Interviewer: An arginine stands out on the helical face of our target, the terminase small subunit from Mycobacteriaceae: both a loop and a helix of our 87-residue minibinder reach it.

The target sequence: MSTTQRGRPPTTETRIRRQYQDLLEEIGGGRIDYSPDELDMIETAVRLGQRIELLGKALAAESGKEKPDPAVLVRVSAEMRASEKEAAMTAGRVRRGLEKTMAVADKPLTAVRVAGHNGGRR

The starting binder: NNAFGQPSPEQQKALAILEEKALKGGGLSKELLEMLKNLMVDLASLINPEKRAELEALFDDWLKTGSMESLEKFFKLRREIFEAAAQ

Co-folded model of the target and the binder:
């Protein structure tokens, strides 16, 4: 009877850090890293995600009661919404920072193409 | 990519409970009802921004006059917005 099939979901921290690592690869293509300011924003995003998870658990627990307290439902939902908005704004700031870094990093590669072909003047 | 605007399953369940309690006339302070209005209007307005003013007007009429017909119209319009988006 004790059949164990285990797929452990990652912690919220791990999931969010992976999302930001995927974002770095998507935009930077392995050529850049996060700045110190962006690392601080990622730490903020992790804390927000953990808060959202706790609020979601509190909301689910209250919703499952025979007589849920409407004040809890409204206030927890509003706090969860505010945290989600802040997390989305943080992600946008980090993405914009990466895009700026890539605009600078791509300049030397473009110049090489033009110069290399004319180098055959003998 | 707009995850902040998408209601979580926990939020959807909580809002369904709150809708039922409001329609039964049960036990929500005006402060809590204003918070509920803002939450519900914001979620529907992400789907159909053109309806924001009508949603606010219906809920506000209920808050001012106690008109249950206005509150019922609010939830009906909100449901129609979500149903149209599901098509």
């Amino acid at each position: 009877m004790s059949t164990t099939q285990r797929g452990r979901p990652p912690t919220t921290e791990t999931r969010i850090r992976r999302q930001y690592q995927d974002l770095l690869e998507e935009i930077g293509g392995g050529r850049i890293d996060y700045s110190p300011d962006e690392l601080d924003m990622i730490e903020t995003a992790v804390r927000l995600g953990q808060r959202i998870e706790l609020l979601g658990k509190a909301l689910a627990a209250e919703s499952g009661k025979e007589k849920p307290d409407p004040a809890v439902l409204v206030r927890v939902s509003a706090e969860m919404r505010a945290s989600e908005k802040e997390a989305a704004m943080t992600a946008g700031r980090v993405r914009r920072g990466l895009e700026k870094t890539m605009a600078v990093a791509d300049k030397p590669l473009t110049a090489v193409r033009v110069a290399g072909h004319n180098g055959g003047r003998r | 990519n707009n995850a902040f605007g998408q209601p979580s399953p926990e939020q959807q369940k909580a809002l369904a409970i709150l809708e039922e309690k409001a329609l039964k006339g049960g036990g929500l302070s005006k402060e809590l009802l204003e918070m509920l209005k803002n939450l519900m209007v914001d979620l529907a307005s992400l789907i159909n921004p053109e309806k924001r003013a009508e949603l606010e007007a219906l809920f506000d009429d209920w808050l001012k006059t106690g008109s249950m017909e206005s509150l019922e119209k609010f939830f009906k319009l909100r449901r129609e917005i979500f149903e149209a988006a599901a098509q």

How do they meet?

Designer: That is target Arg81, touched by binder Phe4 and Leu39. The binder's first two helices also cover a nonpolar patch around target Leu59, Pro70, Leu73 and Val74. All structures and shifts in binding here are computed, with no measurement to confirm them. Each step changes the incumbent, the best binder so far.

Interviewer: Rate alanine 14 to leucine with glutamate 31 to asparagine: helps, hurts, or neutral?

Designer: Hurts badly, by prediction, leaving no reliable bound arrangement. Binder Ala14, in the first helix, sits against target Leu59 and Leu73, while Glu31, in the second, forms a salt bridge with target Arg75. Leucine may crowd a tight spot and asparagine lacks the charge, so either could be responsible.

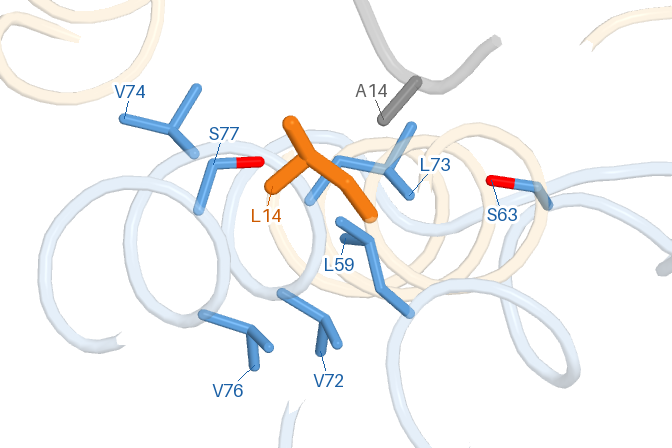
Alanine 14 to leucine, with the old side chain gray, the new one orange, and target residues including Leu59 and Leu73 blue. Only one of the repeated predictions is pictured each time, with dashes for its possible hydrogen bonds; the discussion ignores those that don't recur across predictions.

Interviewer: Assess whether phenylalanine 4 to valine with leucine 39 to tyrosine damages binding.

Designer: It does; predicted binding suffers greatly. The binder's loop residue Phe4 lies along target Arg81, Glu84, Lys85 and Ala88, its backbone hydrogen-bonded to that arginine. Binder Leu39, in the second helix, meets target Ser77 and Arg81. The variant has no dependable placement; perhaps valine covers too little or tyrosine needs too much room.

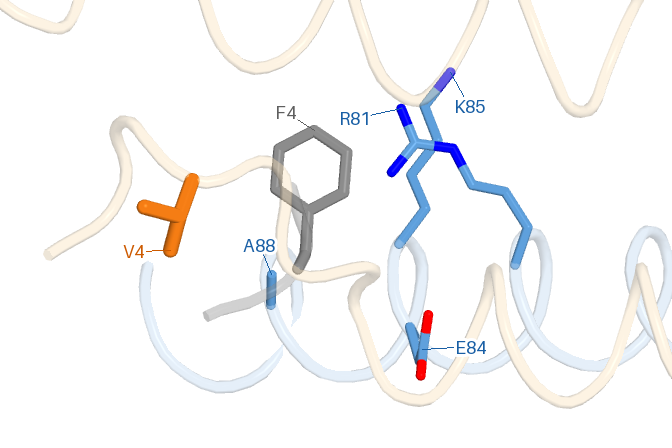
Phenylalanine 4 to valine, beside target Arg81, Glu84, Lys85 and Ala88.

Interviewer: What happens to binding with phenylalanine 4 to leucine and leucine 39 to proline?

Designer: It likely drops sharply, and no trustworthy complex emerges. Both changes affect neighbors of target Arg81. Leucine stays nonpolar but lacks the flat ring, while proline cannot donate a backbone hydrogen bond and may distort the binder's second helix.

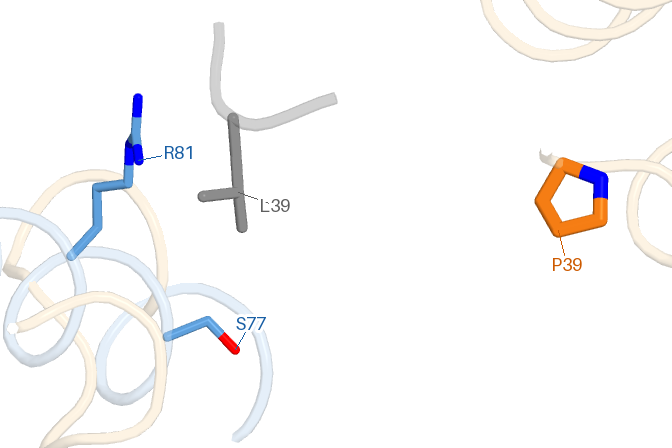
Leucine 39 to proline, beside target Ser77 and Arg81.

Interviewer: Would you expect phenylalanine 4 to valine with isoleucine 17 to leucine to loosen the binder's hold?

Designer: Yes, the predicted hold loosens greatly, and the new contacts are uncertain. Binder Ile17, in the first helix, fits against target Ser63, Pro68 and Leu73, where leucine's different branching might fit poorly. Losing the Phe4 ring is again a suspect, though these pairings don't isolate it.

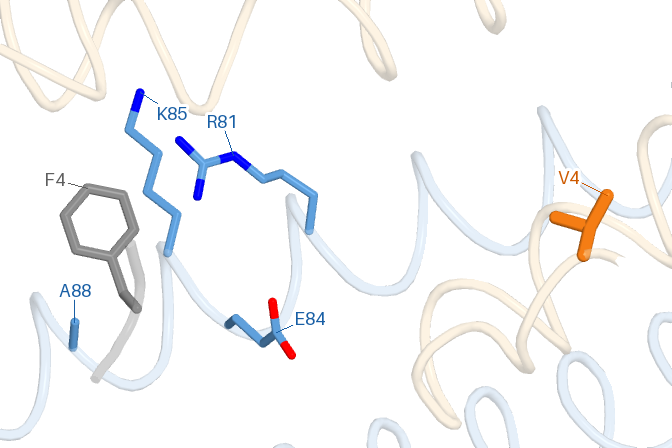
Phenylalanine 4 to valine, facing target Arg81, Glu84, Lys85 and Ala88.

Interviewer: Rate glutamate 31 to arginine alone: helps, hurts, or neutral?

Designer: Hurts severely in the prediction, with no convincing way to dock. The binder's negative glutamate pairs with positive target Arg75, and arginine would turn that attraction into repulsion. As the only change, it gives good reason to infer that this position favors an acid.

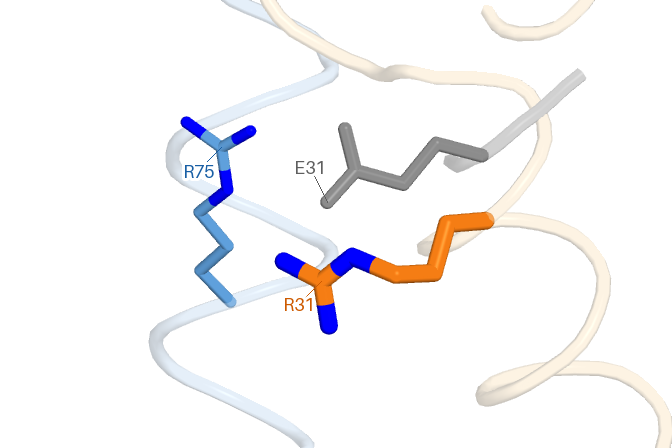
Glutamate 31 to arginine, opposite target Arg75.

Interviewer: Assess whether isoleucine 17 to valine with leucine 39 to isoleucine damages binding.

Designer: It does; modelled binding suffers heavily, and the starting design remains the incumbent. Valine shortens the side chain facing target Ser63, Pro68 and Leu73, while isoleucine moves a branch beside target Ser77 and Arg81. With no credible complex to inspect, the contacts don't explain why such mild changes cost so much.

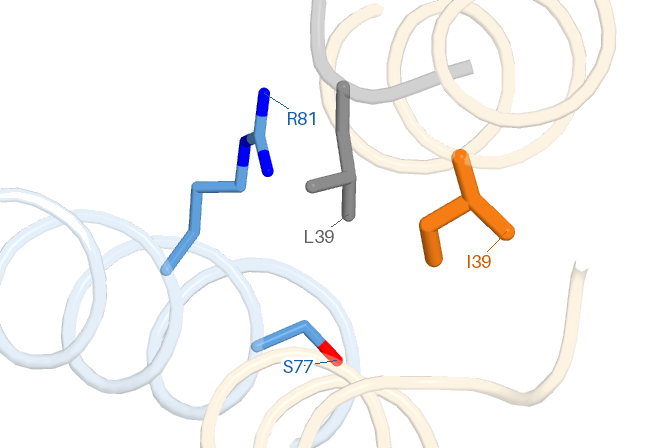
Leucine 39 to isoleucine, near target Ser77 and Arg81.

Interviewer: What happens to binding in the lysine 21 to methionine variant?

Designer: It likely goes up, and this becomes the incumbent. Either side chain rests on target Pro70 from the binder's first helix. Methionine plausibly suits that nonpolar ring because it offers a flexible chain without a charge that needs water. The gain comes despite binder Ala14 losing touch with target Leu73.

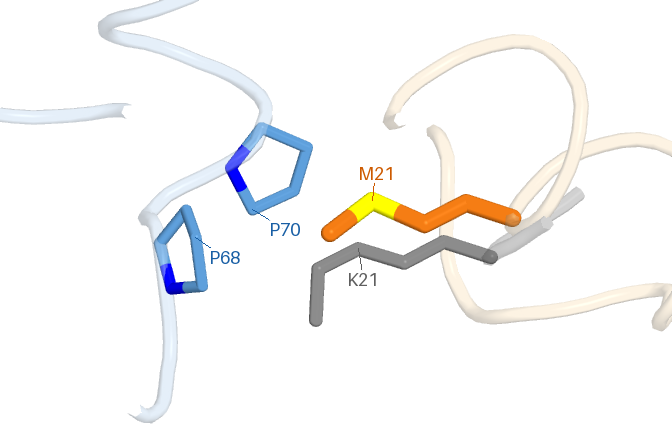
Lysine 21 to methionine, beside target Pro68 and Pro70.

Interviewer: Would you expect leucine 43 to tyrosine with leucine 46 to glutamate to loosen the hold?

Designer: No, the predicted hold tightens greatly, and both changes carry forward. In the binder's second helix, Tyr43 keeps leucine's contact with target Arg81 and adds a hydrogen bond to target Glu84, which loses its bond to binder Gln11. Position 46 only grazes Arg81, before and after. Binder Asp42 also gains salt bridges with target Arg81 and Lys85. A better polar match to this charged patch seems likely, though neither change can take sole credit.

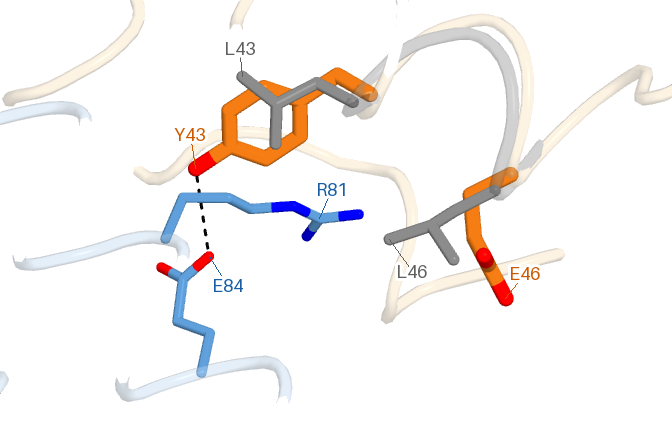
Leucine 43 to tyrosine and leucine 46 to glutamate, with target Arg81 and Glu84.

Interviewer: Rate glutamine 11 to aspartate with methionine 35 to serine: helps, hurts, or neutral?

Designer: Hurts greatly, as computed, and the binder finds no clear seat. Its Gln11, in the first helix, touches target Leu59 and Met80; its Met35, in the second, covers target Val74 and Arg75. Both replacements are shorter and more polar, so they probably give up packing, and aspartate may bring charge into oily surroundings.

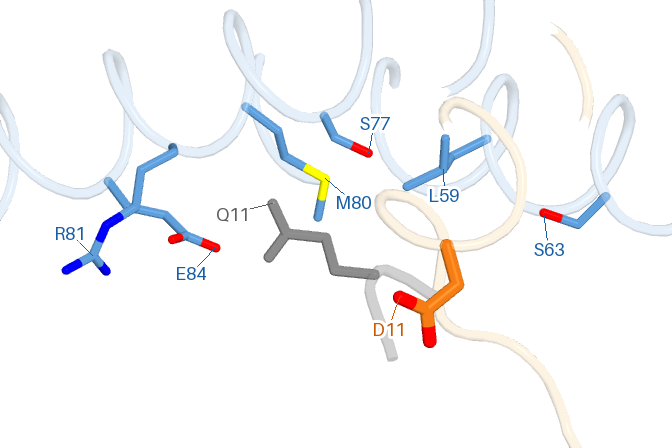
Glutamine 11 to aspartate, among target residues including Leu59, Met80 and Glu84.

Interviewer: Assess whether tyrosine 43 to aspartate damages binding.

Designer: It does; expected binding falls steeply, with no reliable complex. Binder Tyr43 leans on target Arg81 and hydrogen-bonds to target Glu84. An acid might seem a good partner for the arginine, but aspartate lacks the ring's reach and surface, and may repel the glutamate.

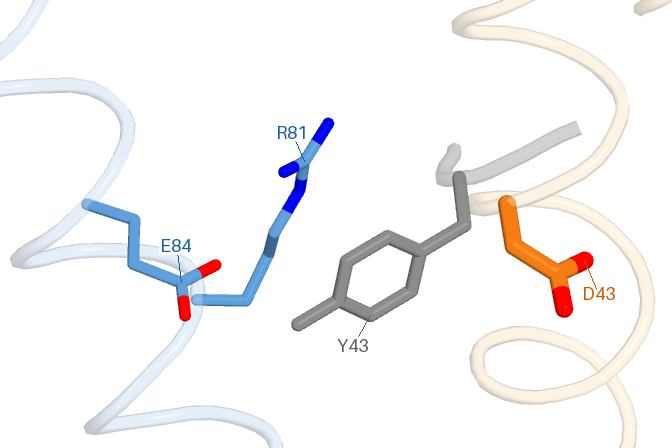
Tyrosine 43 to aspartate, beside target Arg81 and Glu84.

Interviewer: What happens to binding with glutamine 11 to leucine and leucine 18 to isoleucine?

Designer: It likely goes far down. Binder position 11 keeps target Leu59 but trades Met80 for Ser77. Further along that helix, position 18 keeps target Leu73 and Val74 but loses Pro70. Binder Phe4 and Met21 newly reach target Ala91 and Pro68, respectively, yet Phe4's backbone hydrogen bond to target Arg81 disappears. The new contacts apparently don't make up for the old.

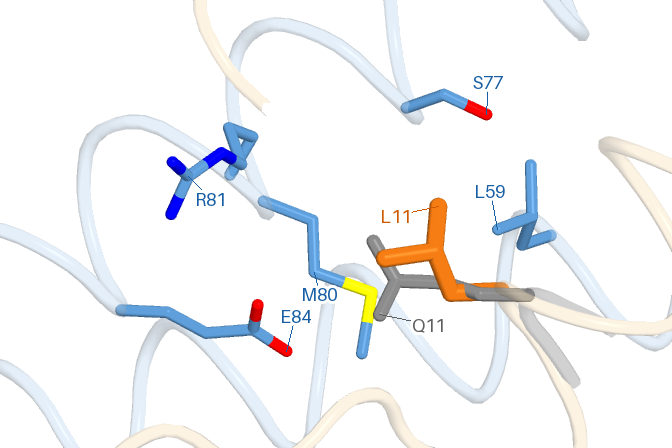
Glutamine 11 to leucine, with target residues including Leu59, Ser77 and Met80.

Interviewer: Would you expect lysine 13 to threonine with alanine 14 to threonine to loosen the hold?

Designer: Yes, it loosens markedly in the prediction, leaving the binder's placement unresolved. In the incumbent, Lys13 touches target Ser63 and Ala14 touches target Leu59. Threonine branches close to the backbone, so adjacent threonines could weaken the first helix, or the extra bulk at 14 could crowd the interface.

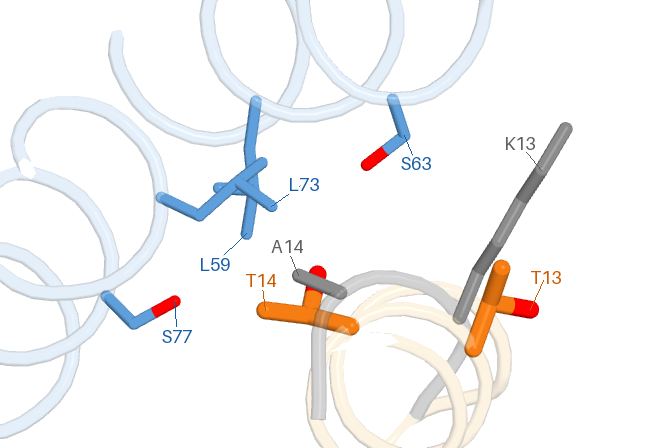
Lysine 13 to threonine and alanine 14 to threonine, near target Leu59, Ser63, Leu73 and Ser77.

Interviewer: Rate glutamine 11 to tyrosine with leucine 18 to phenylalanine: helps, hurts, or neutral?

Designer: Hurts badly, by prediction, with no trustworthy bound structure. Binder Gln11 fits against target Leu59 and Met80, and binder Leu18 against target Pro70, Leu73 and Val74. Aromatic rings suit nonpolar surfaces chemically, but one or both may be too large here.

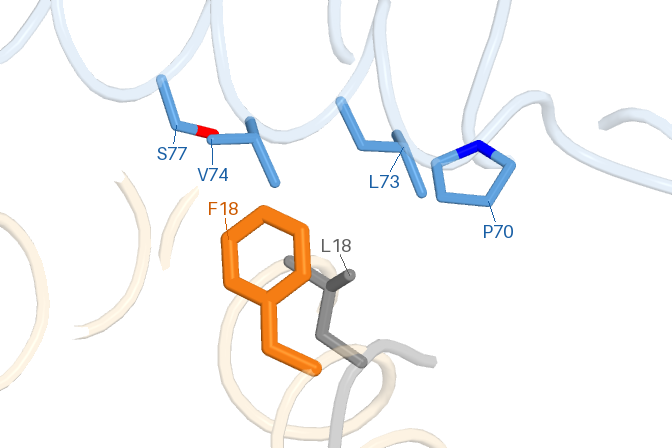
Leucine 18 to phenylalanine, beside target Pro70, Leu73, Val74 and Ser77.

Interviewer: Assess whether glutamate 46 to lysine damages binding.

Designer: It does; computed binding suffers greatly. Binder Glu46 only brushes target Arg81, while lysine makes no lasting target contact, and binder Met35 loses target Arg75. So little direct contact hardly explains the loss. Charge acts over a distance, however, and lysine may be unwelcome near the target's positive Arg81 and Lys85.

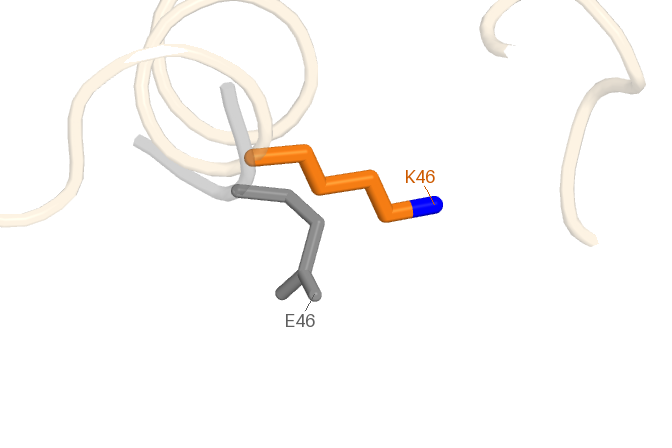
Glutamate 46 to lysine, with no target residue close enough to draw.

Interviewer: What happens to binding with leucine 32 to aspartate and aspartate 42 to glutamine?

Designer: It likely plunges, and no dependable arrangement remains. In the incumbent's second helix, Leu32 rests against target Ala71, and Asp42 pairs with target Arg81 and Lys85. One change puts charge on a nonpolar contact and the other removes it from salt bridges; either could do the damage.

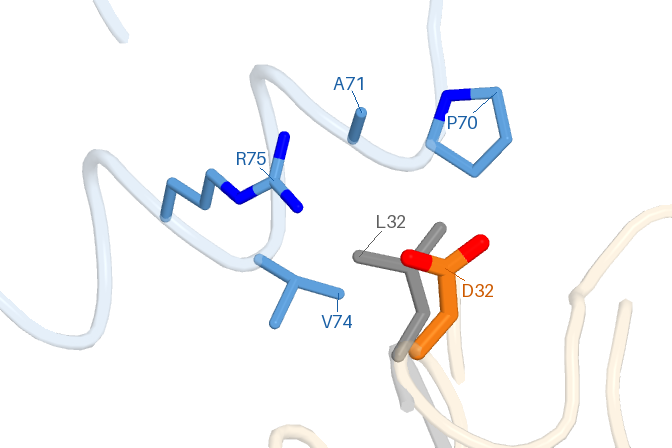
Leucine 32 to aspartate, near target Pro70, Ala71, Val74 and Arg75.

Interviewer: Would you expect tyrosine 43 to glutamine to loosen the hold?

Designer: Yes, the modelled hold is far looser. Where tyrosine engages target Arg81 and Glu84, glutamine finds no consistent partner. The binder shifts, and Arg81 loses both its hydrogen bond to binder Phe4 and its salt bridge with binder Asp42. This suggests the ring helps brace its neighbors, which hydrogen-bonding ability alone cannot do.

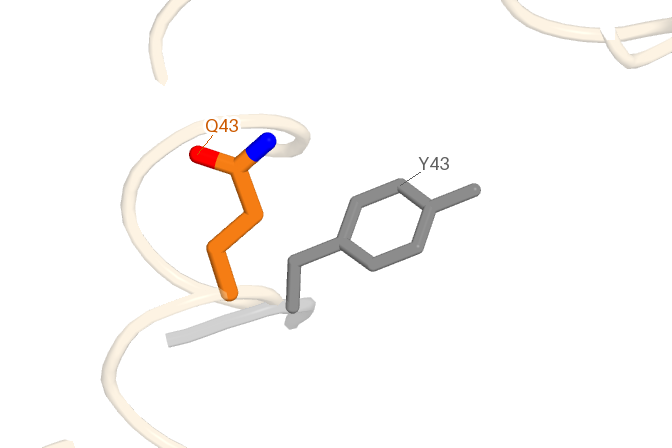
Tyrosine 43 to glutamine, with no target residue near enough to show.

Interviewer: Rate leucine 39 to valine with glutamate 72 to arginine: helps, hurts, or neutral?

Designer: Helps, by prediction, and both changes stay. Binder Val39 keeps target Ser77 and exchanges Arg81 for Ala78. Binder Gln11 now touches and hydrogen-bonds to Ser77, and binder Leu32 reaches target Arg75. Position 72, in the binder's fourth helix, has no persistent target contact either way. The smaller valine may let the helices settle closer, but its effect can't be separated from the arginine's.

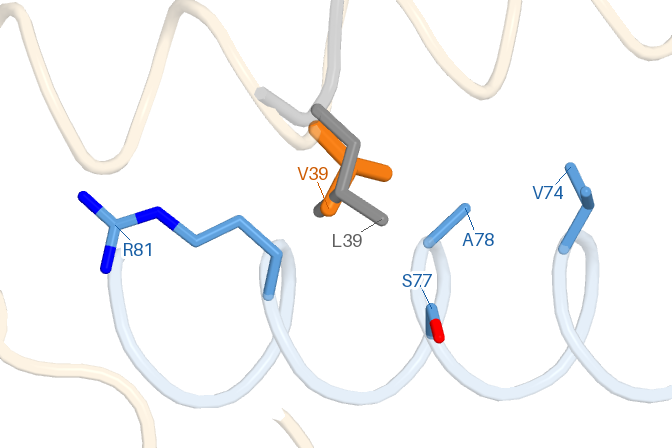
Leucine 39 to valine, beside target Val74, Ser77, Ala78 and Arg81.

Interviewer: Which design ranks best overall?

Designer: The one carrying Met21, Val39, Tyr43, Glu46 and Arg72. It is predicted to bind far better than the start, with a confidently modelled interface in which binder Glu46 forms a salt bridge with target Arg81, and binder Asp42 with target Lys85.

Its sequence: NNAFGQPSPEQQKALAILEEMALKGGGLSKELLEMLKNVMVDYASEINPEKRAELEALFDDWLKTGSMESLRKFFKLRREIFEAAAQ

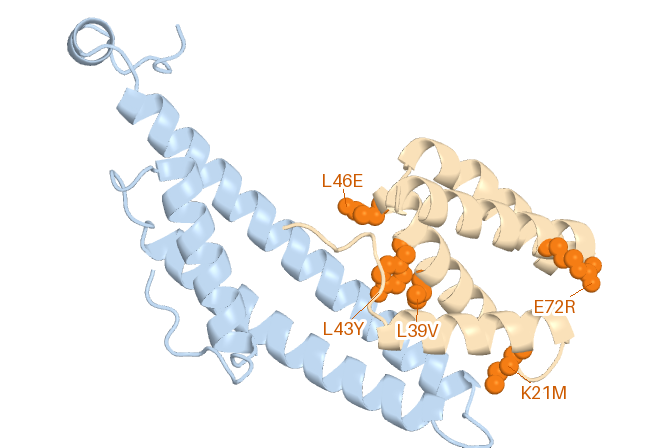
The whole final complex, with the target pale blue, the binder pale orange, and side chains that differ from the start as orange spheres.

Interviewer: What does this target want from a binder?

Designer: The predictions favor closely fitted nonpolar side chains over target Leu59, Pro70, Leu73 and Val74: the binder's small Ala14, with Ile17, Leu18, Met21, Leu28, Leu32 and Met35. Beside target Ser77, they favor a hydrogen-bonding glutamine at 11 and a compact valine at 39. Around target Arg81, they favor phenylalanine at 4 and tyrosine at 43, which also bonds to target Glu84. Acids at binder positions 31, 42 and 46 complement the target's positive charges.

The clearest things to avoid, because single changes isolate them, are positive charge at binder position 31 or 46 and a smaller polar residue in place of Tyr43. Paired changes argue more tentatively against removing the binder's Phe4 ring, adding bulk at 11, 14 or 18, making 32 or 35 polar, or putting proline in its second helix.